The target is a DUF3386 domain-containing protein from Prochlorococcus.

Target sequence: MSELDCKEIFQKAYEKRYTWNPDFGGYSGKCVFSVNSNSYEGEFFLGKDFKPDIQNIDDQDIVKSISSQLFEVAIHRVKRNFEEIHSKNNFNLIKDSNSGIEMIVSGKSEGDKYRIKNNCINMVYRKIHGTIIEIFVQEFLNTGSGFLSKKYTSQQIDPITFKAKTKKLEYEDTFINIGSKDIWLLNSRFIKYLNENQEEEIQKFIFEDLCLLS

Starting minibinder: REVTEDEKEALTGGTLDLVTDEEIVEYLNDDGYDVSLSELSEDASSESKFRVYTYFHIALFNP

All structures and changes in binding described here are computed predictions, not laboratory measurements.

Design 1 makes the replacements F61Q and N62K, and predicted binding is severely impaired. In the starting binder, Phe61 rests against target Ile75 and Ile128, while Asn62 hydrogen-bonds to target Arg17 and the backbone of Ile75, Val78 and Arg80. The variant cannot be placed reliably, and either replacement could be responsible. The starting binder remains the current lead.

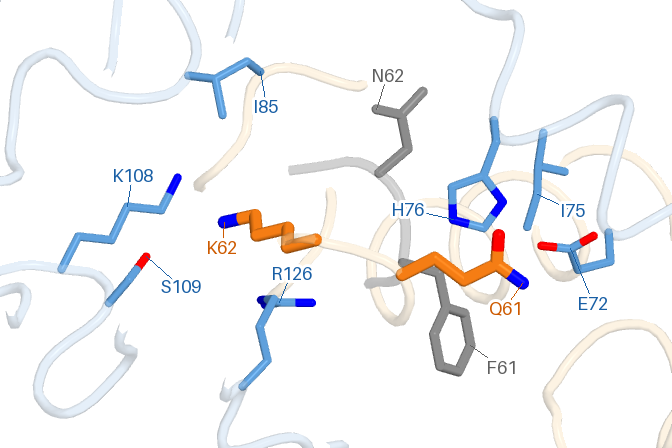
F61Q and N62K are overlaid on the earlier pose, with old side chains gray, new ones orange and target residues, including Ile75, His76 and Arg126, blue. Dashes in these pictures mark polar contacts in a single prediction; the text goes by what most predictions agree on, which may be fewer bonds.

With the current lead as the baseline, E9W and L60W in design 2 keep predicted affinity about level. Binder position 9 only grazes the target with either side chain. Trp60 keeps leucine's backbone hydrogen bond to target Arg126 and its packing against Ile128, and also reaches His129. There seems to be room for the larger ring, but neither replacement is kept.

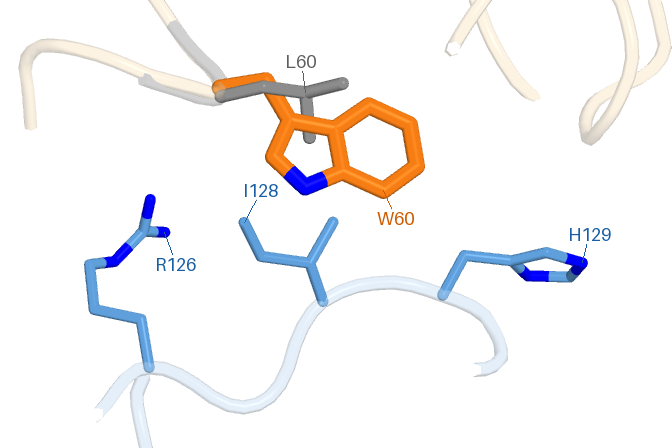
L60W is shown with target Arg126, Ile128 and His129.

According to the structural model, A10Y and H57M in design 3 increase binding. In the binder's first helix, Tyr10 extends alanine's contact with target Lys64 to Ser67. In the fourth helix, Met57 lies against target Phe71 as histidine did, and a flexible, nonpolar chain may suit that ring better. Although binder Phe61 loses touch with target Ile75, the pair is carried forward in the new lead.

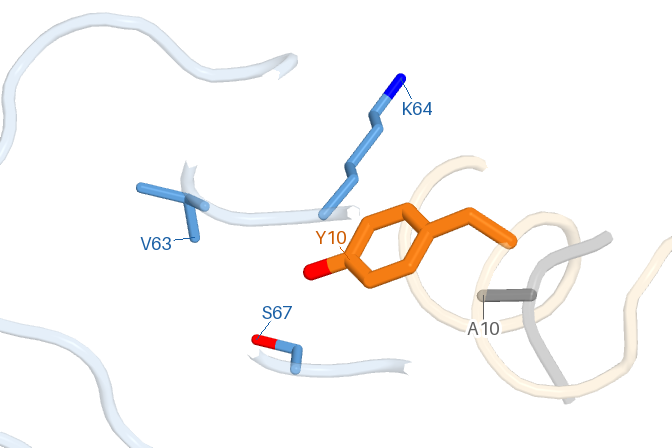
A10Y is shown with target Val63, Lys64 and Ser67.

When I58M and L60F are present, in design 4, the binder's hold is expected to loosen greatly. Ile58 fits against target Ile75, Val78 and Arg80, whereas methionine retains only the packing on Val78 and the backbone bond to Arg80. Phe60 reaches target Ile133, but neighbouring Phe61 loses target Ile128. Contacts gained elsewhere apparently cannot offset this disturbed fit of the fourth helix.

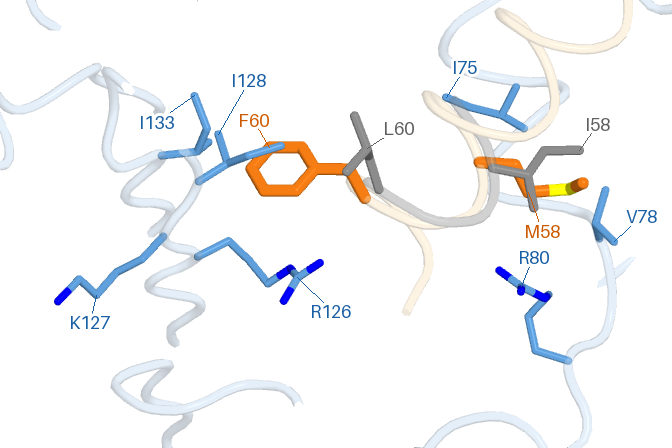
I58M and L60F appear among target Ile75, Val78, Arg80, Arg126, Ile128 and Ile133.

Following M57L and A59D in design 5, predicted affinity decreases relative to the current lead. Leu57 still meets target Phe71, and Asp59 forms a salt bridge with target Arg80. However, binder Asp31 loses its own bridge to that arginine, and binder Asp30 and Thr54 also give up contacts. The new charge may simply compete for a partner already in use.

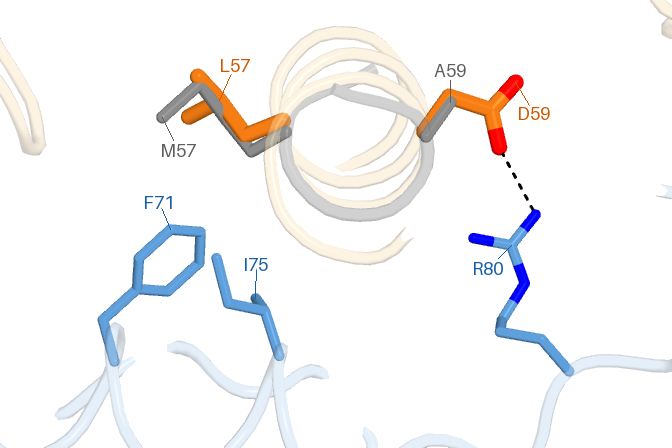
M57L and A59D are shown with target Phe71, Ile75 and Arg80.

Design 6 combines L60W and P63W, under which modelled binding is impaired. The binder's terminal Pro63 touches target Arg126 and makes a backbone hydrogen bond to Tyr14. Tryptophan spreads across target Phe10, Tyr114, Ile121 and Val124, but its backbone bond moves to His86, and binder Asn62 loses target His76. Since L60W was tolerated earlier, the bulky terminus is the likelier cause, despite its wider contact.

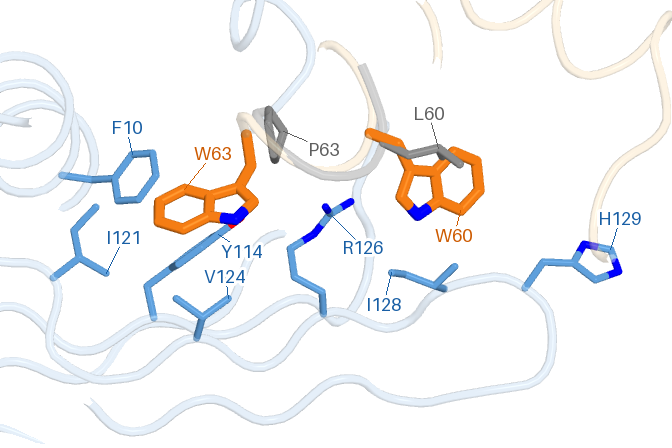
L60W and P63W appear with target Phe10, Tyr114, Ile121, Val124, Arg126 and Ile128.

Against the current lead, Y10F and L60F in design 7 lower predicted affinity. Binder Phe10 keeps tyrosine's contacts and adds target Ser68, while Phe60 stays on target Ile128 but loses His129. Both designs containing L60F fare poorly, which suggests an awkward fit, although neither tests it alone.

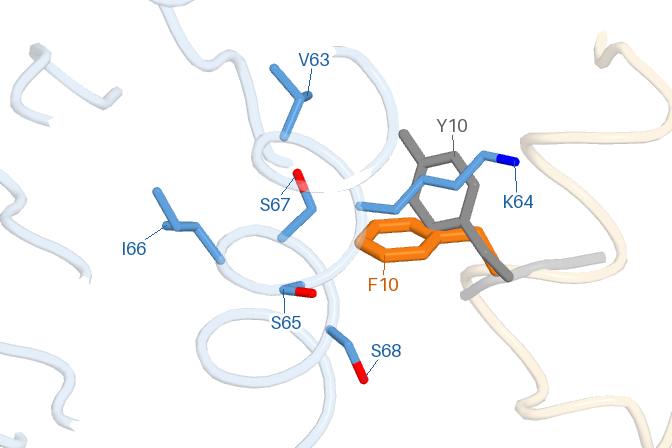
Y10F is shown beside the target stretch from Val63 to Ser68.

In the structural model, R1Y and L18A in design 8 leave binding essentially unaffected. The binder loses the backbone hydrogen bond from Arg1 to target Lys51 and the glancing contact of Leu18 with target His129. Neither new residue engages the target steadily, so both contacts appear dispensable. The current lead stands.

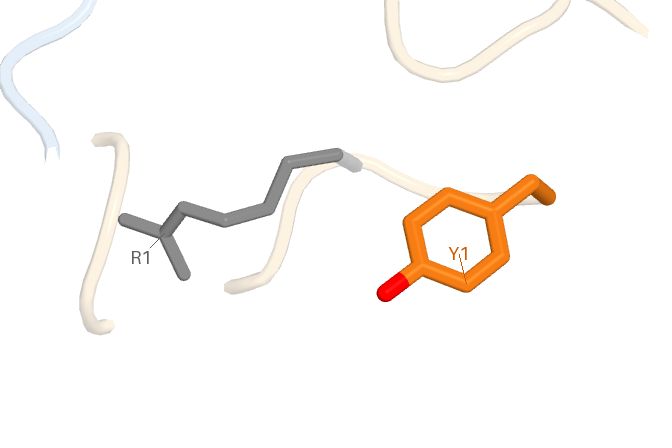
R1Y is shown with the old binder overlaid on the new pose and no target residue near enough to draw.

With Y33Q and F50M in design 9, the binder's hold is predicted to loosen. Binder Phe50 nestles against the target's Phe50, Lys51 and Phe71, but methionine reaches only Lys51. Binder Tyr33 merely brushes target Arg80, and glutamine makes no lasting contact, so the lost aromatic packing at position 50 is the more plausible explanation.

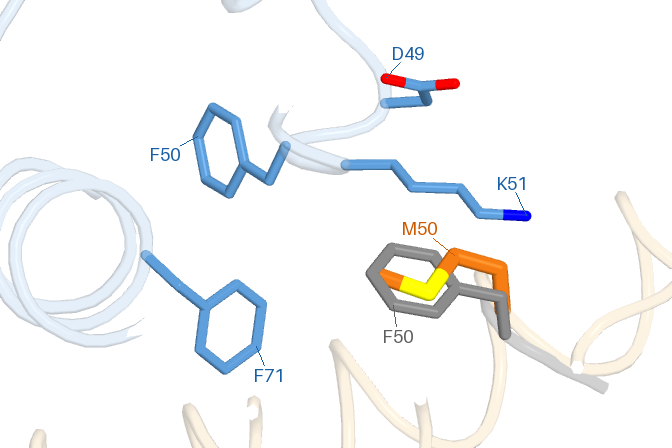
F50M is shown with target Asp49, Phe50, Lys51 and Phe71.

Computed affinity following R1N and Y10A in design 10 is maintained, and the current lead is unchanged. Asn1 preserves the backbone bond to target Lys51, while Ala10 touches target Lys64 but no longer Ser67. That the tyrosine can go at little apparent cost hints that H57M supplies the gain in design 3.

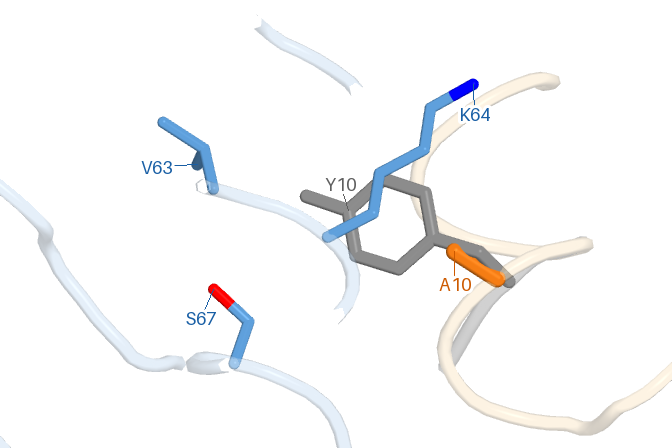
Y10A is shown with target Val63, Lys64 and Ser67.

Predicted binding under F56T and N62Q, in design 11, is severely impaired. No dependable pose emerges, so the new contacts are unknown. In the current lead, Phe56 only skims target His129, whereas Asn62 makes a network of hydrogen bonds. Glutamine offers the same amide one carbon farther out, probably too far to match the target backbone.

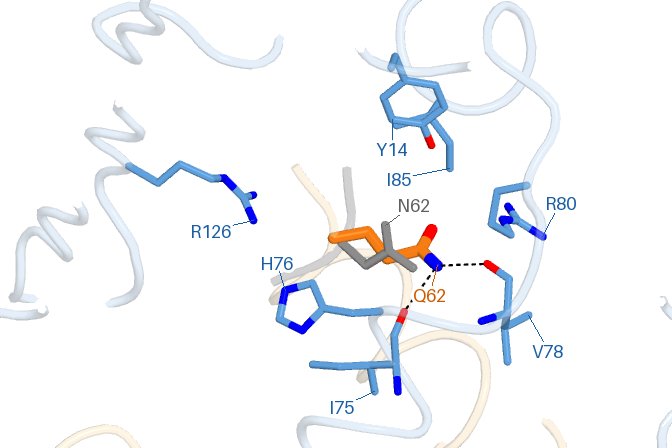
N62Q appears with target Tyr14, Ile75, His76, Val78 and Arg80.

Taking the current lead as the baseline, V3L and Y10A in design 12 leave predicted affinity about the same and are not kept. Leu3 rests on target Lys51 just as valine does. Ala10 again gives up target Ser67, supporting the view that this contact matters little.

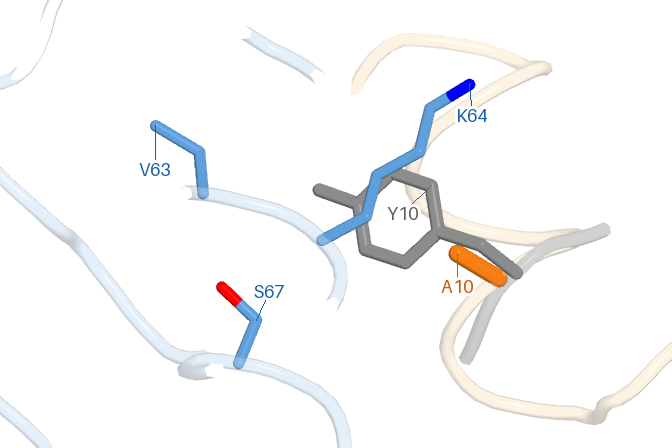
Y10A appears beside target Val63, Lys64 and Ser67.

According to the model, Y10D and L60H in design 13 sharply decrease binding. Asp10 loses target Ser67 but gains a salt bridge with Lys64, and His60 adds a hydrogen bond to target His129 while keeping leucine's contacts. These contacts do not explain the drop. One possibility is that stripping water from the polar groups costs more than their new bonds return.

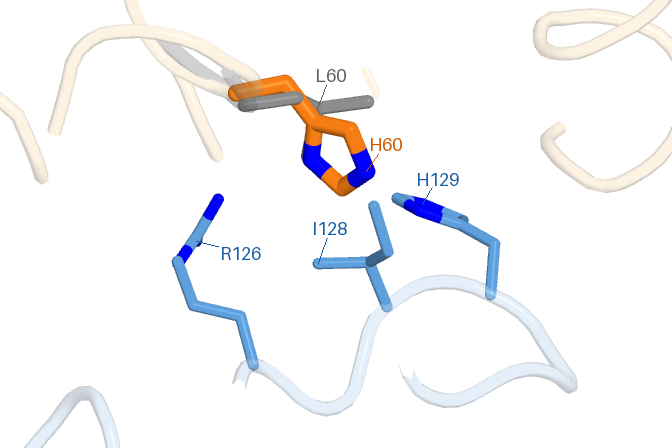
L60H is shown with target Arg126, Ile128 and His129.

Once Y10F and T54A are present, in design 14, the binder's hold is expected to loosen. Binder position 10 still meets target Lys64 and Ser67, and position 54 still meets target Phe50 and Phe71, so no lost partner accounts for it. Alanine may fill the space beside those rings less fully, but Y10F also occurs in design 7 and cannot be excluded.

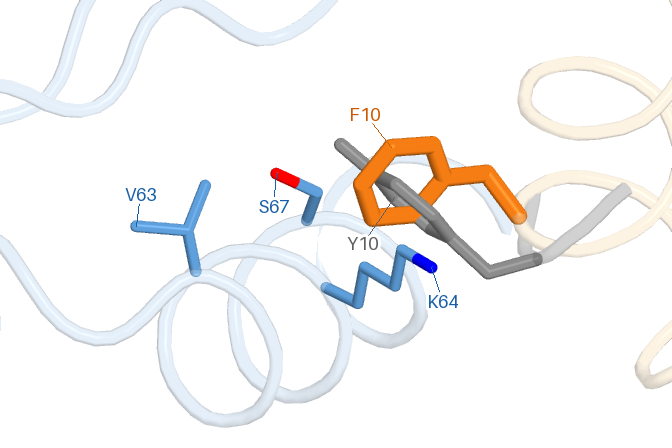
Y10F is shown with target Val63, Lys64 and Ser67.

Following R1S and T12F in design 15, predicted affinity increases over the current lead. Ser1 gives up the backbone bond to target Lys51. Where Thr12 has no stable contact, Phe12 reaches from the first helix to target Phe71. Since other designs altering position 1 change little, the added aromatic packing is the likely benefit. Both replacements enter the new lead.

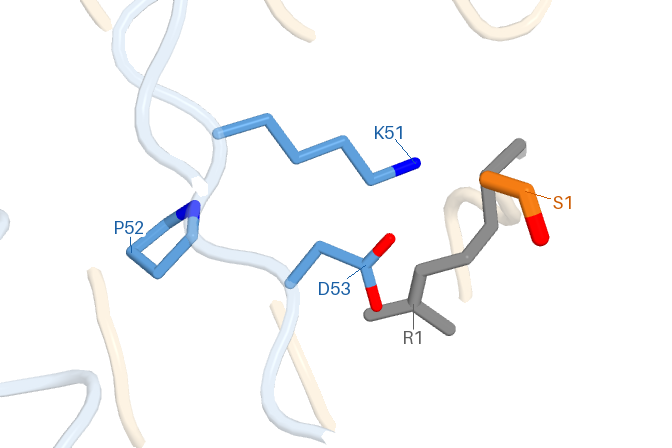
R1S is shown with target Lys51, Pro52 and Asp53.

Design 16 introduces I58V and N62H, and modelled binding is greatly impaired. The shorter Val58 loses both packing and a backbone bond with target Arg80. His62 hydrogen-bonds to target Tyr14, Arg17 and Val78 but lacks asparagine's bonds to Ile75 and Arg80, and binder Phe61 and Pro63 lose contacts too. The pair appears to unsettle the whole C-terminal segment.

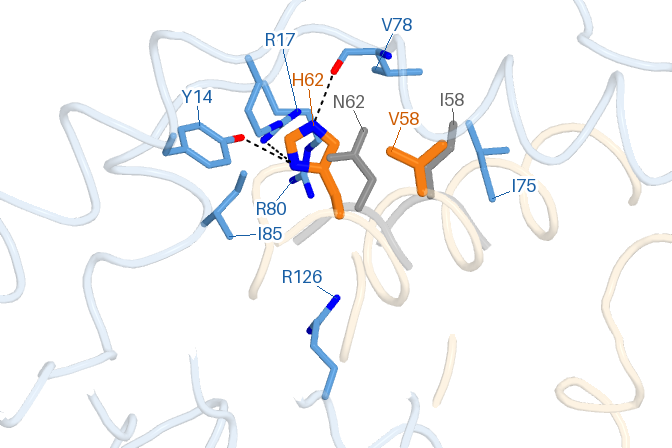
I58V and N62H appear with target Tyr14, Arg17, Ile75, Val78 and Arg80.

Compared with the current lead, Y10A and V19Y in design 17 raise predicted affinity, and both are kept. Tyr19, in a binder loop, meets target His129 as valine did, perhaps offering it a broader surface. Ala10 loses target Ser67, while binder Glu9 gains a salt bridge with target Lys64. Binder Phe61 also gains target Ile133 as Leu60 leaves target His129. Earlier designs containing Y10A are neutral, which points to V19Y without isolating it.

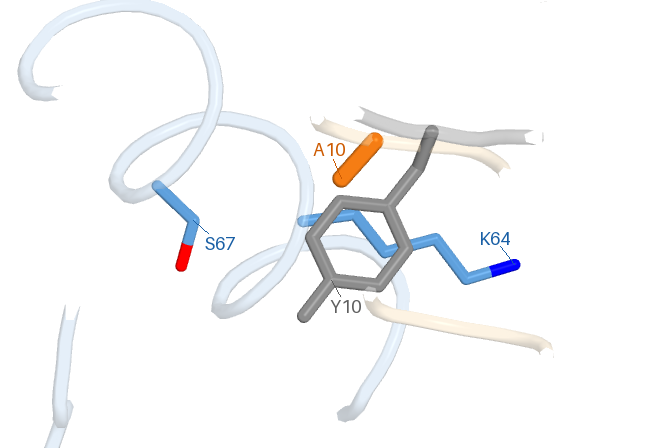
Y10A is shown with target Lys64 and Ser67.

Design 17 is the best of the series, with a confidently modelled interface and far better predicted binding than the start. It carries R1S, T12F, V19Y and H57M, with position 10 back at alanine.

Final sequence: SEVTEDEKEALFGGTLDLYTDEEIVEYLNDDGYDVSLSELSEDASSESKFRVYTYFMIALFNP

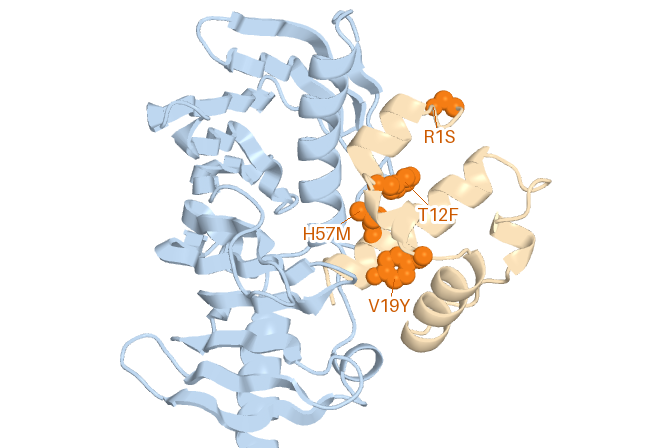
The whole final complex has the target in pale blue, the binder in pale orange and side chains that differ from the start as orange spheres.

The predictions favor a binder that surrounds target Phe71 and Phe50 with largely nonpolar side chains: aromatic rings at binder positions 12 and 50, methionine at 57, and Leu11 and Thr54 alongside. They also favor an intact C-terminal segment, with Ile58 against target Ile75, Val78 and Arg80, Phe61 against target Ile128, and a compact Pro63. Asn62, which bonds to the target backbone, looks especially important, since every design replacing it fares far worse, though always with a second replacement. Binder position 60 suits leucine and appears to tolerate tryptophan, while tyrosine suits position 19, alanine suffices at 10, and position 1 is permissive.

Replacements to avoid, on these predictions, are those that reshape binder positions 58 and 61 to 63, put phenylalanine or histidine at 60, or remove the ring at 50. Binder Asp31 already pairs with target Arg80 and Lys108, and the designs that add an aspartate at 10 or 59 gain a salt bridge yet lose predicted affinity.